Client: Which surface of the target does this binder cover?

Consultant: A mostly helical face of a hemerythrin-like domain-containing protein, where aromatic and aliphatic side chains lie among charged ones. The 82-residue minibinder meets it mainly through its first and third helices.

Client: Here is the target: MSYRDTMNFKGSRATQLLRDQHYTTVGVTEDFLDNKIDITEFLKHIDYTIKVHFSLEDVILIPAFSPFLRKYMEFEEPIRIISGEHVSVKGIFNGINKPRIYEGEQDITLTQEEIIGKGGQIAKIMLQHVYKEENGLFSLVEQYLPDPEKDRVAEQLTVKFTKLNSEYKNMPQK

And the starting binder: DEKKYENLKFQVLLFKAQSKFFNKLQEKIKNVKSIEEKKKIILELAEELIKEFKKKFKSDEQYQKFVKEFLKFVEFMLRRVR

Here is the predicted structure of the unmutated complex.
């Protein structure tokens, strides 16, 4: 059984755009773990996820929801955990493609085996991350974010997604 | 409002238990290749965390609700072991 086929990815308009992206990402991630796509294809999707999907969550959803959790002081832990996972994925990903250059020192480059291993680390984080968002954070948003704020978030997500997705598609490939 | 607060508290505790489970599981199966051994580790870890979280709940009713929801999550994990 797969994550994609057993999760329903349905919510209010406040989260639906992000859940649609989760459906795609879970599928790509599981395909990589099942050797149906290679590391290059997987990492291209992770680059997109970092630049588009994480940005939507970090810039729009989390800042909109965090104040409602802070009302109850001890309840920001889900946000801290989710945001920390964004940082972890970004860190692992950036480490794959950023050789360290010091004056008088050689570049540090990873072998193909090391790259595939780091891709595997990202894949495992992503599946857990999506599960926690779908069944935890997004469920809390559905239950506790007021309707006017849900409407505002839905609009902001649509506008920001359109911009980020267009910008990503126009980026030079490297 | 009191009911909303208690439900939010319950959901946050469930989230924390699931997150702790994921983190501990990754360390425990880091070098494990056998699917059967991974499943054994999942079950052992689930039992450990269920016991650890008992003190977080004021009533047996809330604790039993937590156990039920957490075991649904564990079943989800068991079906997807690679």
């Amino acid at each position: 059984m797969s994550y994609r086929d057993t999760m329903n990815f349905k919510g209010s308009r406040a989260t639906q755009l992000l859940r649609d992206q989760h459906y795609t990402t879970v599928g790509v991630t599981e395909d990589f773990l099942d050797n149906k796509i290679d590391i290059t294809e997987f990492l291209k999707h992770i680059d997109y996820t970092i630049k588009v999907h994480f940005s939507l969550e970090d810039v729009i959803l989390i800042p909109a929801f965090s104040p409602f959790l802070r009302k109850y002081m001890e309840f920001e832990e889900p946000i801290r955990i989710i945001s920390g996972e964004h940082v972890s994925v970004k860190g692992i990903f950036n480490g794959i493609n950023k050789p360290r250059i010091y004056e008088g020192e050689q570049d540090i480059t990873l072998t193909q085996e090391e790259i595939i291993g780091k891709g595997g680390q990202i894949a495992k984080i992503m599946l857990q991350h999506v599960y926690k968002e779908e069944n935890g954070l997004f469920s809390l948003v559905e239950q506790y974010l007021p309707d006017p704020e849900k409407d505002r978030v839905a609009e902001q997500l649509t506008v920001k997604f359109t911009k980020l997705n267009s910008e990503y598609k126009n980026m030079p490939q490297k | 409002d009191e009911k909303k607060y208690e439900n939010l508290k319950f959901q946050v505790l469930l989230f924390k238990a699931q997150s702790k489970f994921f983190n501990k599981l990754q360390e425990k199966i880091k070098n494990v290749k056998s699917i059967e051994e991974k499943k054994k580790i999942i079950l052992e870890l689930a039992e450990e965390l269920i016991k650890e979280f008992k003190k977080k709940f004021k009533s047996d009713e809330q604790y039993q609700k937590f156990v039920k929801e957490f075991l649904k999550f564990v079943e989800f994990m068991l079906r997807r072991v690679r």

Consultant: Every structure and binding effect here is computed, not measured.

Client: The first trial is K16H. Binder Lys16, in helix 1, rests against target Glu77. What happens?

Consultant: Predicted binding is reduced. Histidine still touches Glu77, but being mostly neutral, it probably suits that acid less well. The starting design remains the baseline, meaning the best so far.

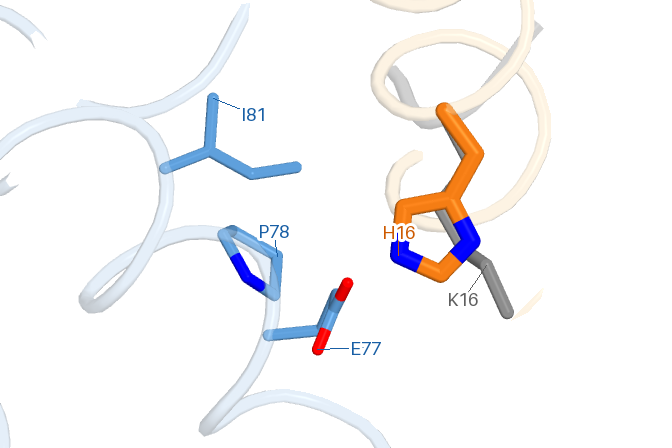
K16H beside target Glu77, Pro78 and Ile81, with the old side chain gray, the new one orange and target residues blue. Throughout, dashed lines are the polar contacts of just the one model drawn; a bond that most other predictions lack is treated as absent in the text.

Client: And R80K? In helix 3, Arg80 contacts target Met1, Ser2, Tyr3 and Thr6, hydrogen bonding to Thr6 and the Ser2 backbone.

Consultant: It ranks lower. Lysine bonds to the Met1 backbone instead and leaves Thr6, perhaps because it lacks arginine's reach and spread of donors.

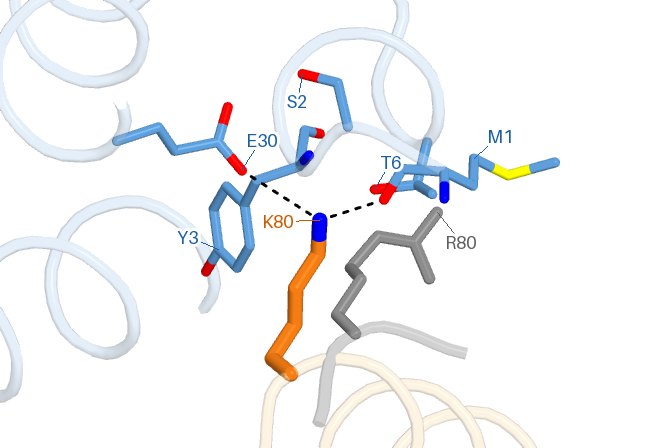
R80K with target Met1, Ser2, Tyr3 and Thr6.

Client: What about L8E? Leu8, in helix 1, sits among target Leu69, Tyr72, Phe75, Leu140 and Tyr144, with a backbone hydrogen bond to Tyr144.

Consultant: It is far inferior by the score, and no reliable binding arrangement emerges. Burying a charge in this oily patch is probably costly.

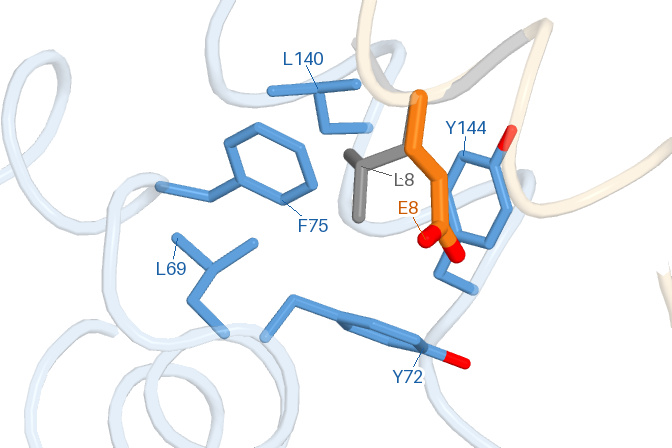
L8E laid onto the earlier pose, with target Leu69, Tyr72, Phe75, Leu140 and Tyr144.

Client: How does V12I fare? Val12, a turn further along, touches target Phe75 and Pro78.

Consultant: Predicted binding is essentially unchanged. Isoleucine meets the same partners, so its extra carbon seems to add little. Valine stays.

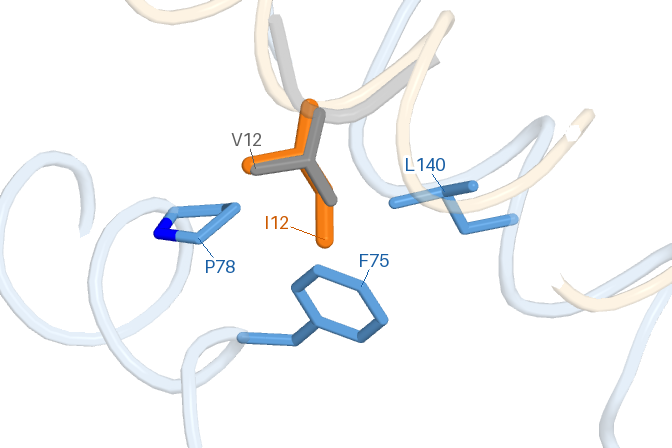
V12I near target Phe75, Pro78 and Leu140.

Client: Then F22K, where the helix 1 ring lies against target Gln128 and Lys132?

Consultant: It ranks far lower, and the binder cannot be placed with confidence. Likely causes are the lost ring and a positive charge brought near Lys132.

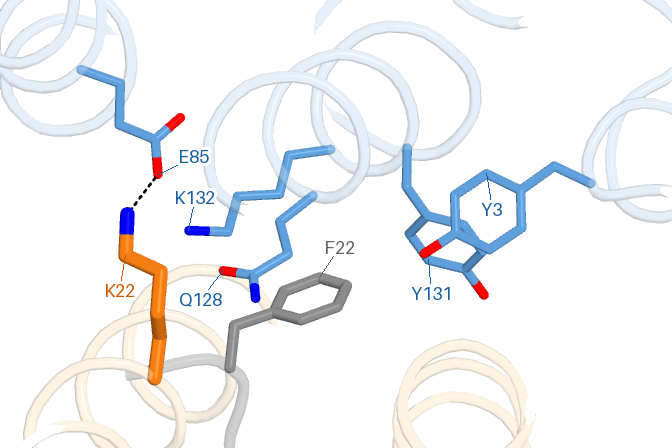
F22K with target Gln128, Tyr131 and Lys132.

Client: L8I returns to the leucine in the target's oily patch around Phe75 and Tyr144. What follows?

Consultant: Predicted binding is improved, and this becomes the baseline. Ile8 keeps target Tyr72, Phe75 and Tyr144 but gives up Leu69, Leu140 and the backbone bond. Further along, binder Gln18 gains target Lys132, while binder Phe22 trades Lys132 for target Lys124 and Ile125. The branched side chain may seat the helix differently; its own contacts do not explain the gain.

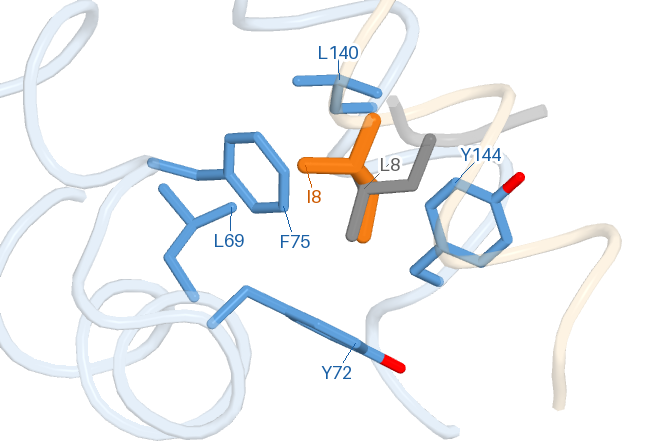
L8I among target Leu69, Tyr72, Phe75, Leu140 and Tyr144.

Client: What does Q18E do, now that this helix 1 glutamine leans on target Lys132?

Consultant: The modelled interaction gets weaker. Glutamate forms no salt bridge with Lys132 and only grazes target Tyr131, while binder Phe22 loses target Lys124 and Ile125. That lost packing may be the cost. A nearby opposite charge does not guarantee a pairing.

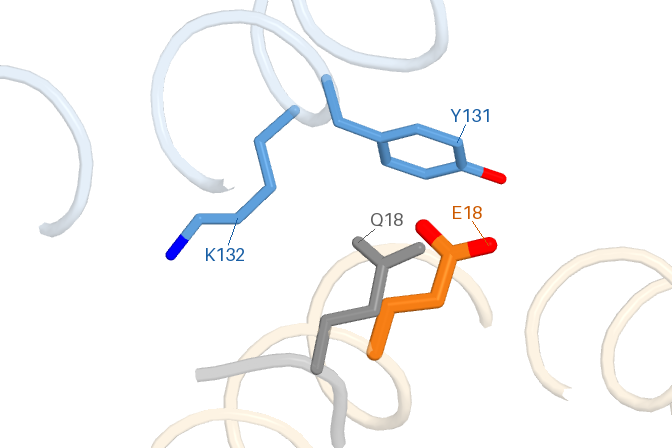
Q18E beside target Tyr131 and Lys132.

Client: And I8W, replacing the isoleucine against target Tyr72, Phe75 and Tyr144?

Consultant: It ranks below the baseline. Tryptophan reaches target Phe65, Leu69, Met73, Leu140 and Tyr144, but leaves Tyr72 and Phe75. Shape seems to matter more here than bulk.

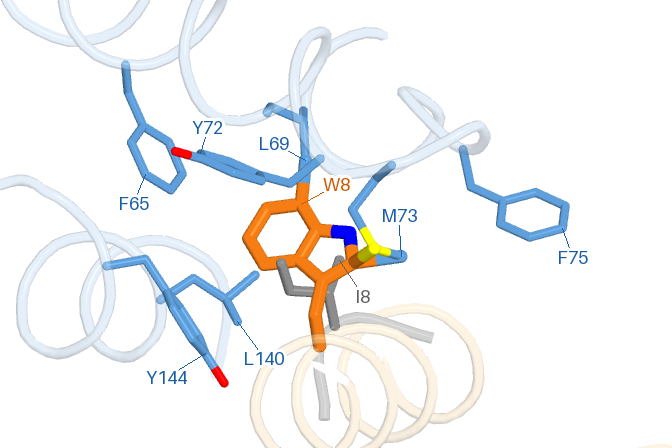
I8W with target Phe65, Leu69, Tyr72, Met73, Phe75 and Tyr144.

Client: V12M revisits the valine on target Phe75 and Pro78. How does it compare?

Consultant: It is about level by the score. Methionine adds target Met73 and Glu77, but binder Ile8 loses Phe75, so the effects may cancel. The mutation is not kept.

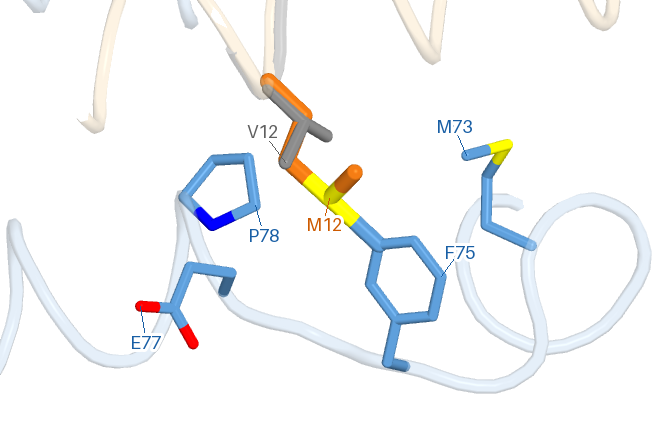
V12M near target Met73, Phe75, Glu77 and Pro78.

Client: What of F22I? The ring now covers target Lys124, Ile125 and Gln128.

Consultant: Predicted binding is greatly reduced. Isoleucine retains only Gln128. Together with F22K, this suggests that the position needs the ring's length and breadth, and that hydrophobicity alone is insufficient.

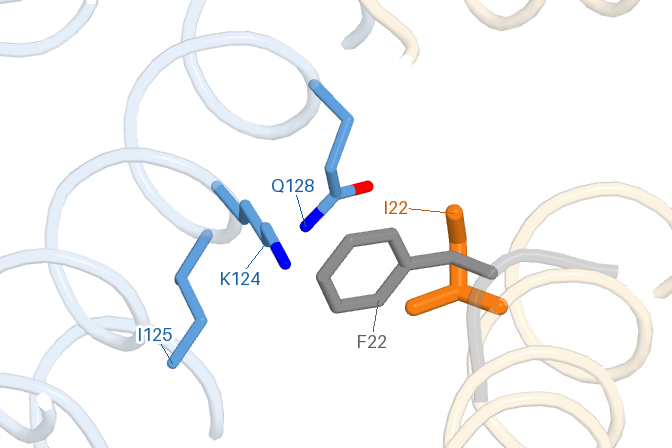
F22I against target Lys124, Ile125 and Gln128.

Client: And S19W? Ser19, in helix 1, touches target Ile81 and hydrogen bonds to target Lys132.

Consultant: The modelled interaction gets much weaker. Tryptophan still meets Ile81 but loses the bond. So large a ring may be hard to accommodate where a serine fits.

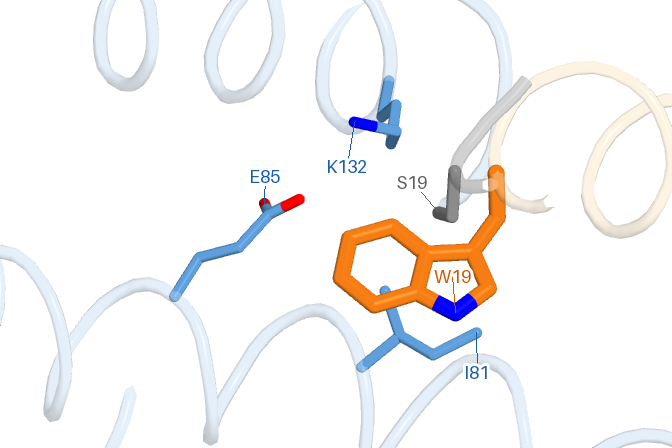
S19W with target Ile81, Glu85 and Lys132.

Client: How about R79L, at a helix 3 arginine that just brushes target Met1, Ser2 and Thr6?

Consultant: It ranks about the same, so arginine stays. Leucine lies against Met1, and their backbones hydrogen bond, but contact with a probably mobile chain end may be worth little.

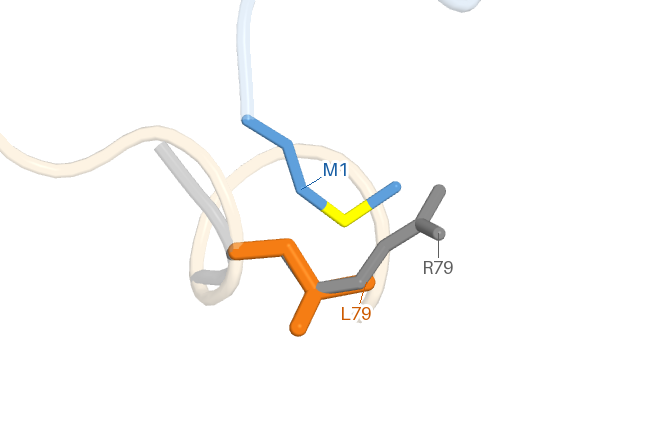
R79L beside target Met1, with the old binder laid onto the new pose.

Client: In helix 1, Phe15 contacts target Pro78, Ile81, Ile82, Lys132, Gly136 and Leu137. What comes of F15M?

Consultant: It ranks higher and joins L8I in the baseline. Methionine keeps just Pro78, Ile82 and Gly136, and binder Ser19 loses its bond to Lys132. A slimmer, flexible chain may settle between the target helices more easily, though the contacts alone do not show why it helps.

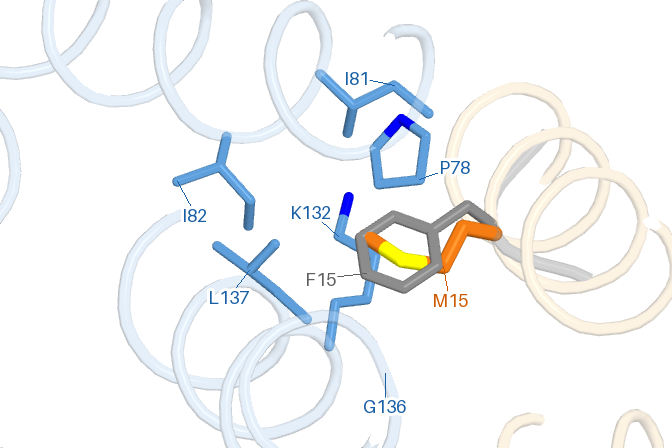
F15M among target Pro78, Ile81, Ile82, Lys132, Gly136 and Leu137.

Client: And K16R, at the lysine still resting on target Glu77?

Consultant: Predicted binding holds roughly steady, and lysine stays. Arginine adds a salt bridge to Glu77, perhaps offset by the cost of shedding water. Considering K16H too, either long, positive side chain seems to serve.

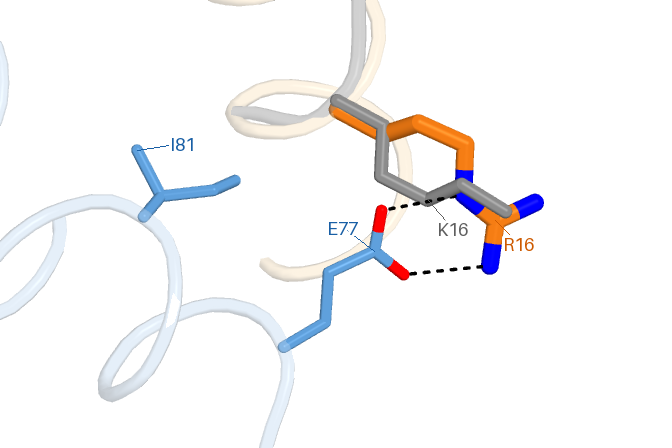
K16R near target Glu77 and Ile81.

Client: What happens with R80Q? In this baseline, Arg80 touches target Tyr3 and Leu127 and forms a salt bridge with target Glu30.

Consultant: The ranking hardly moves, and the mutation is not carried forward. Glutamine keeps only Leu127, so the salt bridge appears dispensable. R80K acts on a design with different contacts here, which may explain the contrast; arginine is evidently not always required.

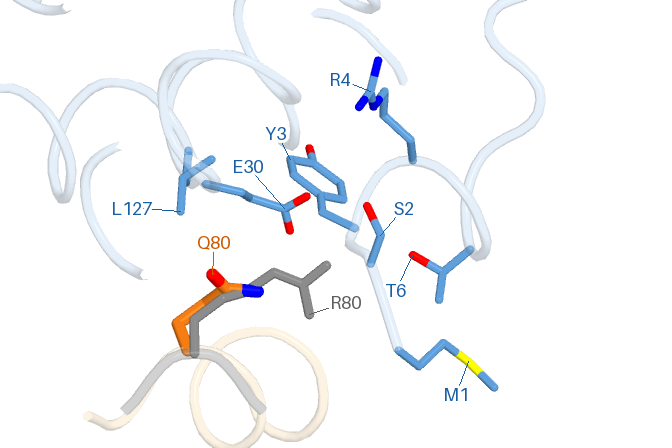
R80Q with target Tyr3, Thr6, Glu30 and Leu127.

Client: And K4I, early in helix 1, where lysine lies along target Tyr72 and Tyr144?

Consultant: It is comparable by the score, so the baseline stands. Isoleucine holds both tyrosines and adds target Phe68. Binder Ile8 also gains Phe68 but loses Tyr144, suggesting that packing is merely redistributed.

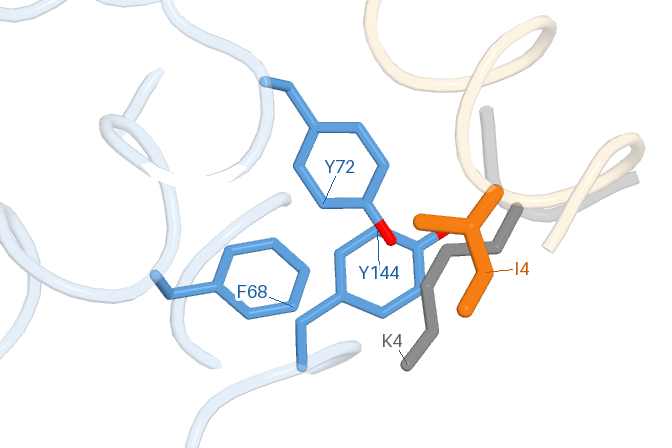
K4I beside target Phe68, Tyr72 and Tyr144.

Client: What about F73Y? Phe73, in helix 3, meets target Gln128 and Tyr131, with a backbone hydrogen bond to the latter.

Consultant: The modelled interaction is about as strong as before, and phenylalanine stays. Tyrosine keeps both neighbours but hydrogen bonds to Gln128 in place of Tyr131, plausibly an even exchange.

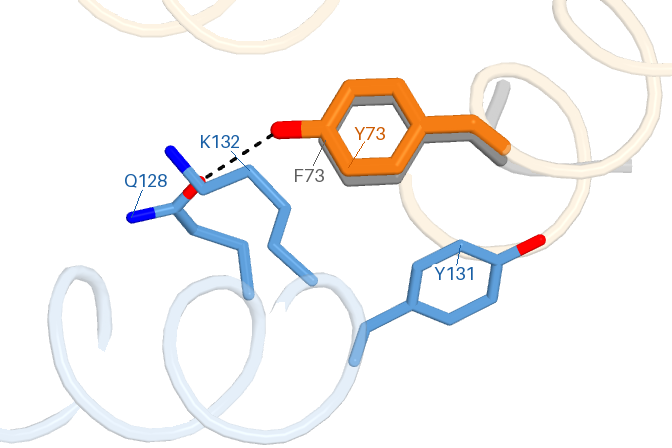
F73Y with target Gln128, Tyr131 and Lys132.

Client: Which design is best overall?

Consultant: The one carrying L8I and F15M. It ranks far higher than the start, and its interface is predicted with confidence.

Its sequence is: DEKKYENIKFQVLLMKAQSKFFNKLQEKIKNVKSIEEKKKIILELAEELIKEFKKKFKSDEQYQKFVKEFLKFVEFMLRRVR

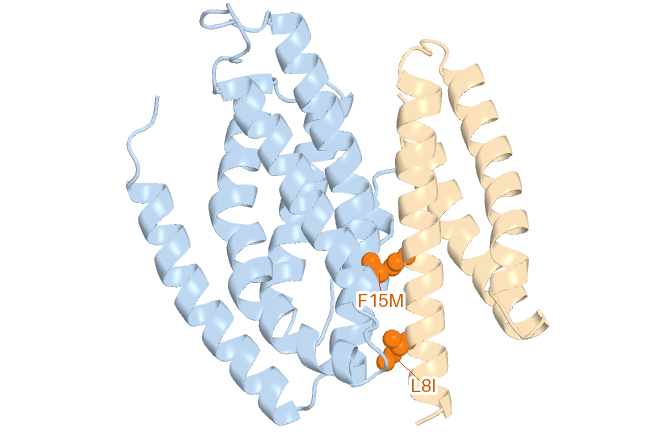
The final complex, with the target pale blue, the binder pale orange and the L8I and F15M side chains as orange spheres.

Client: So what does this target want from a binder?

Consultant: The predictions favor a well-fitted hydrophobic stripe along helix 1. That means isoleucine at binder position 8 against target Tyr72, Phe75 and Tyr144, methionine at 15 against target Pro78, Ile82 and Gly136, and phenylalanine at 22 across target Lys124, Ile125 and Gln128. Between them, they favor lysine or arginine at 16, neutral glutamine at 18 and a small serine at 19, while 12 accepts valine, isoleucine or methionine.

On helix 3, binder Phe73 and Phe76 meet target Tyr131; tyrosine serves equally at 73, and 76 is untested. Positions 4 and 79 tolerate the aliphatic replacements tried, and 80 tolerates glutamine, though lysine there ranks lower in the starting design.

Above all, the predictions argue against an acid at 8, a bulky ring at 19 and removing the ring at 22. Tryptophan at 8, histidine at 16 and glutamate at 18 carry smaller penalties. On this surface, fit appears to count for more than added contacts.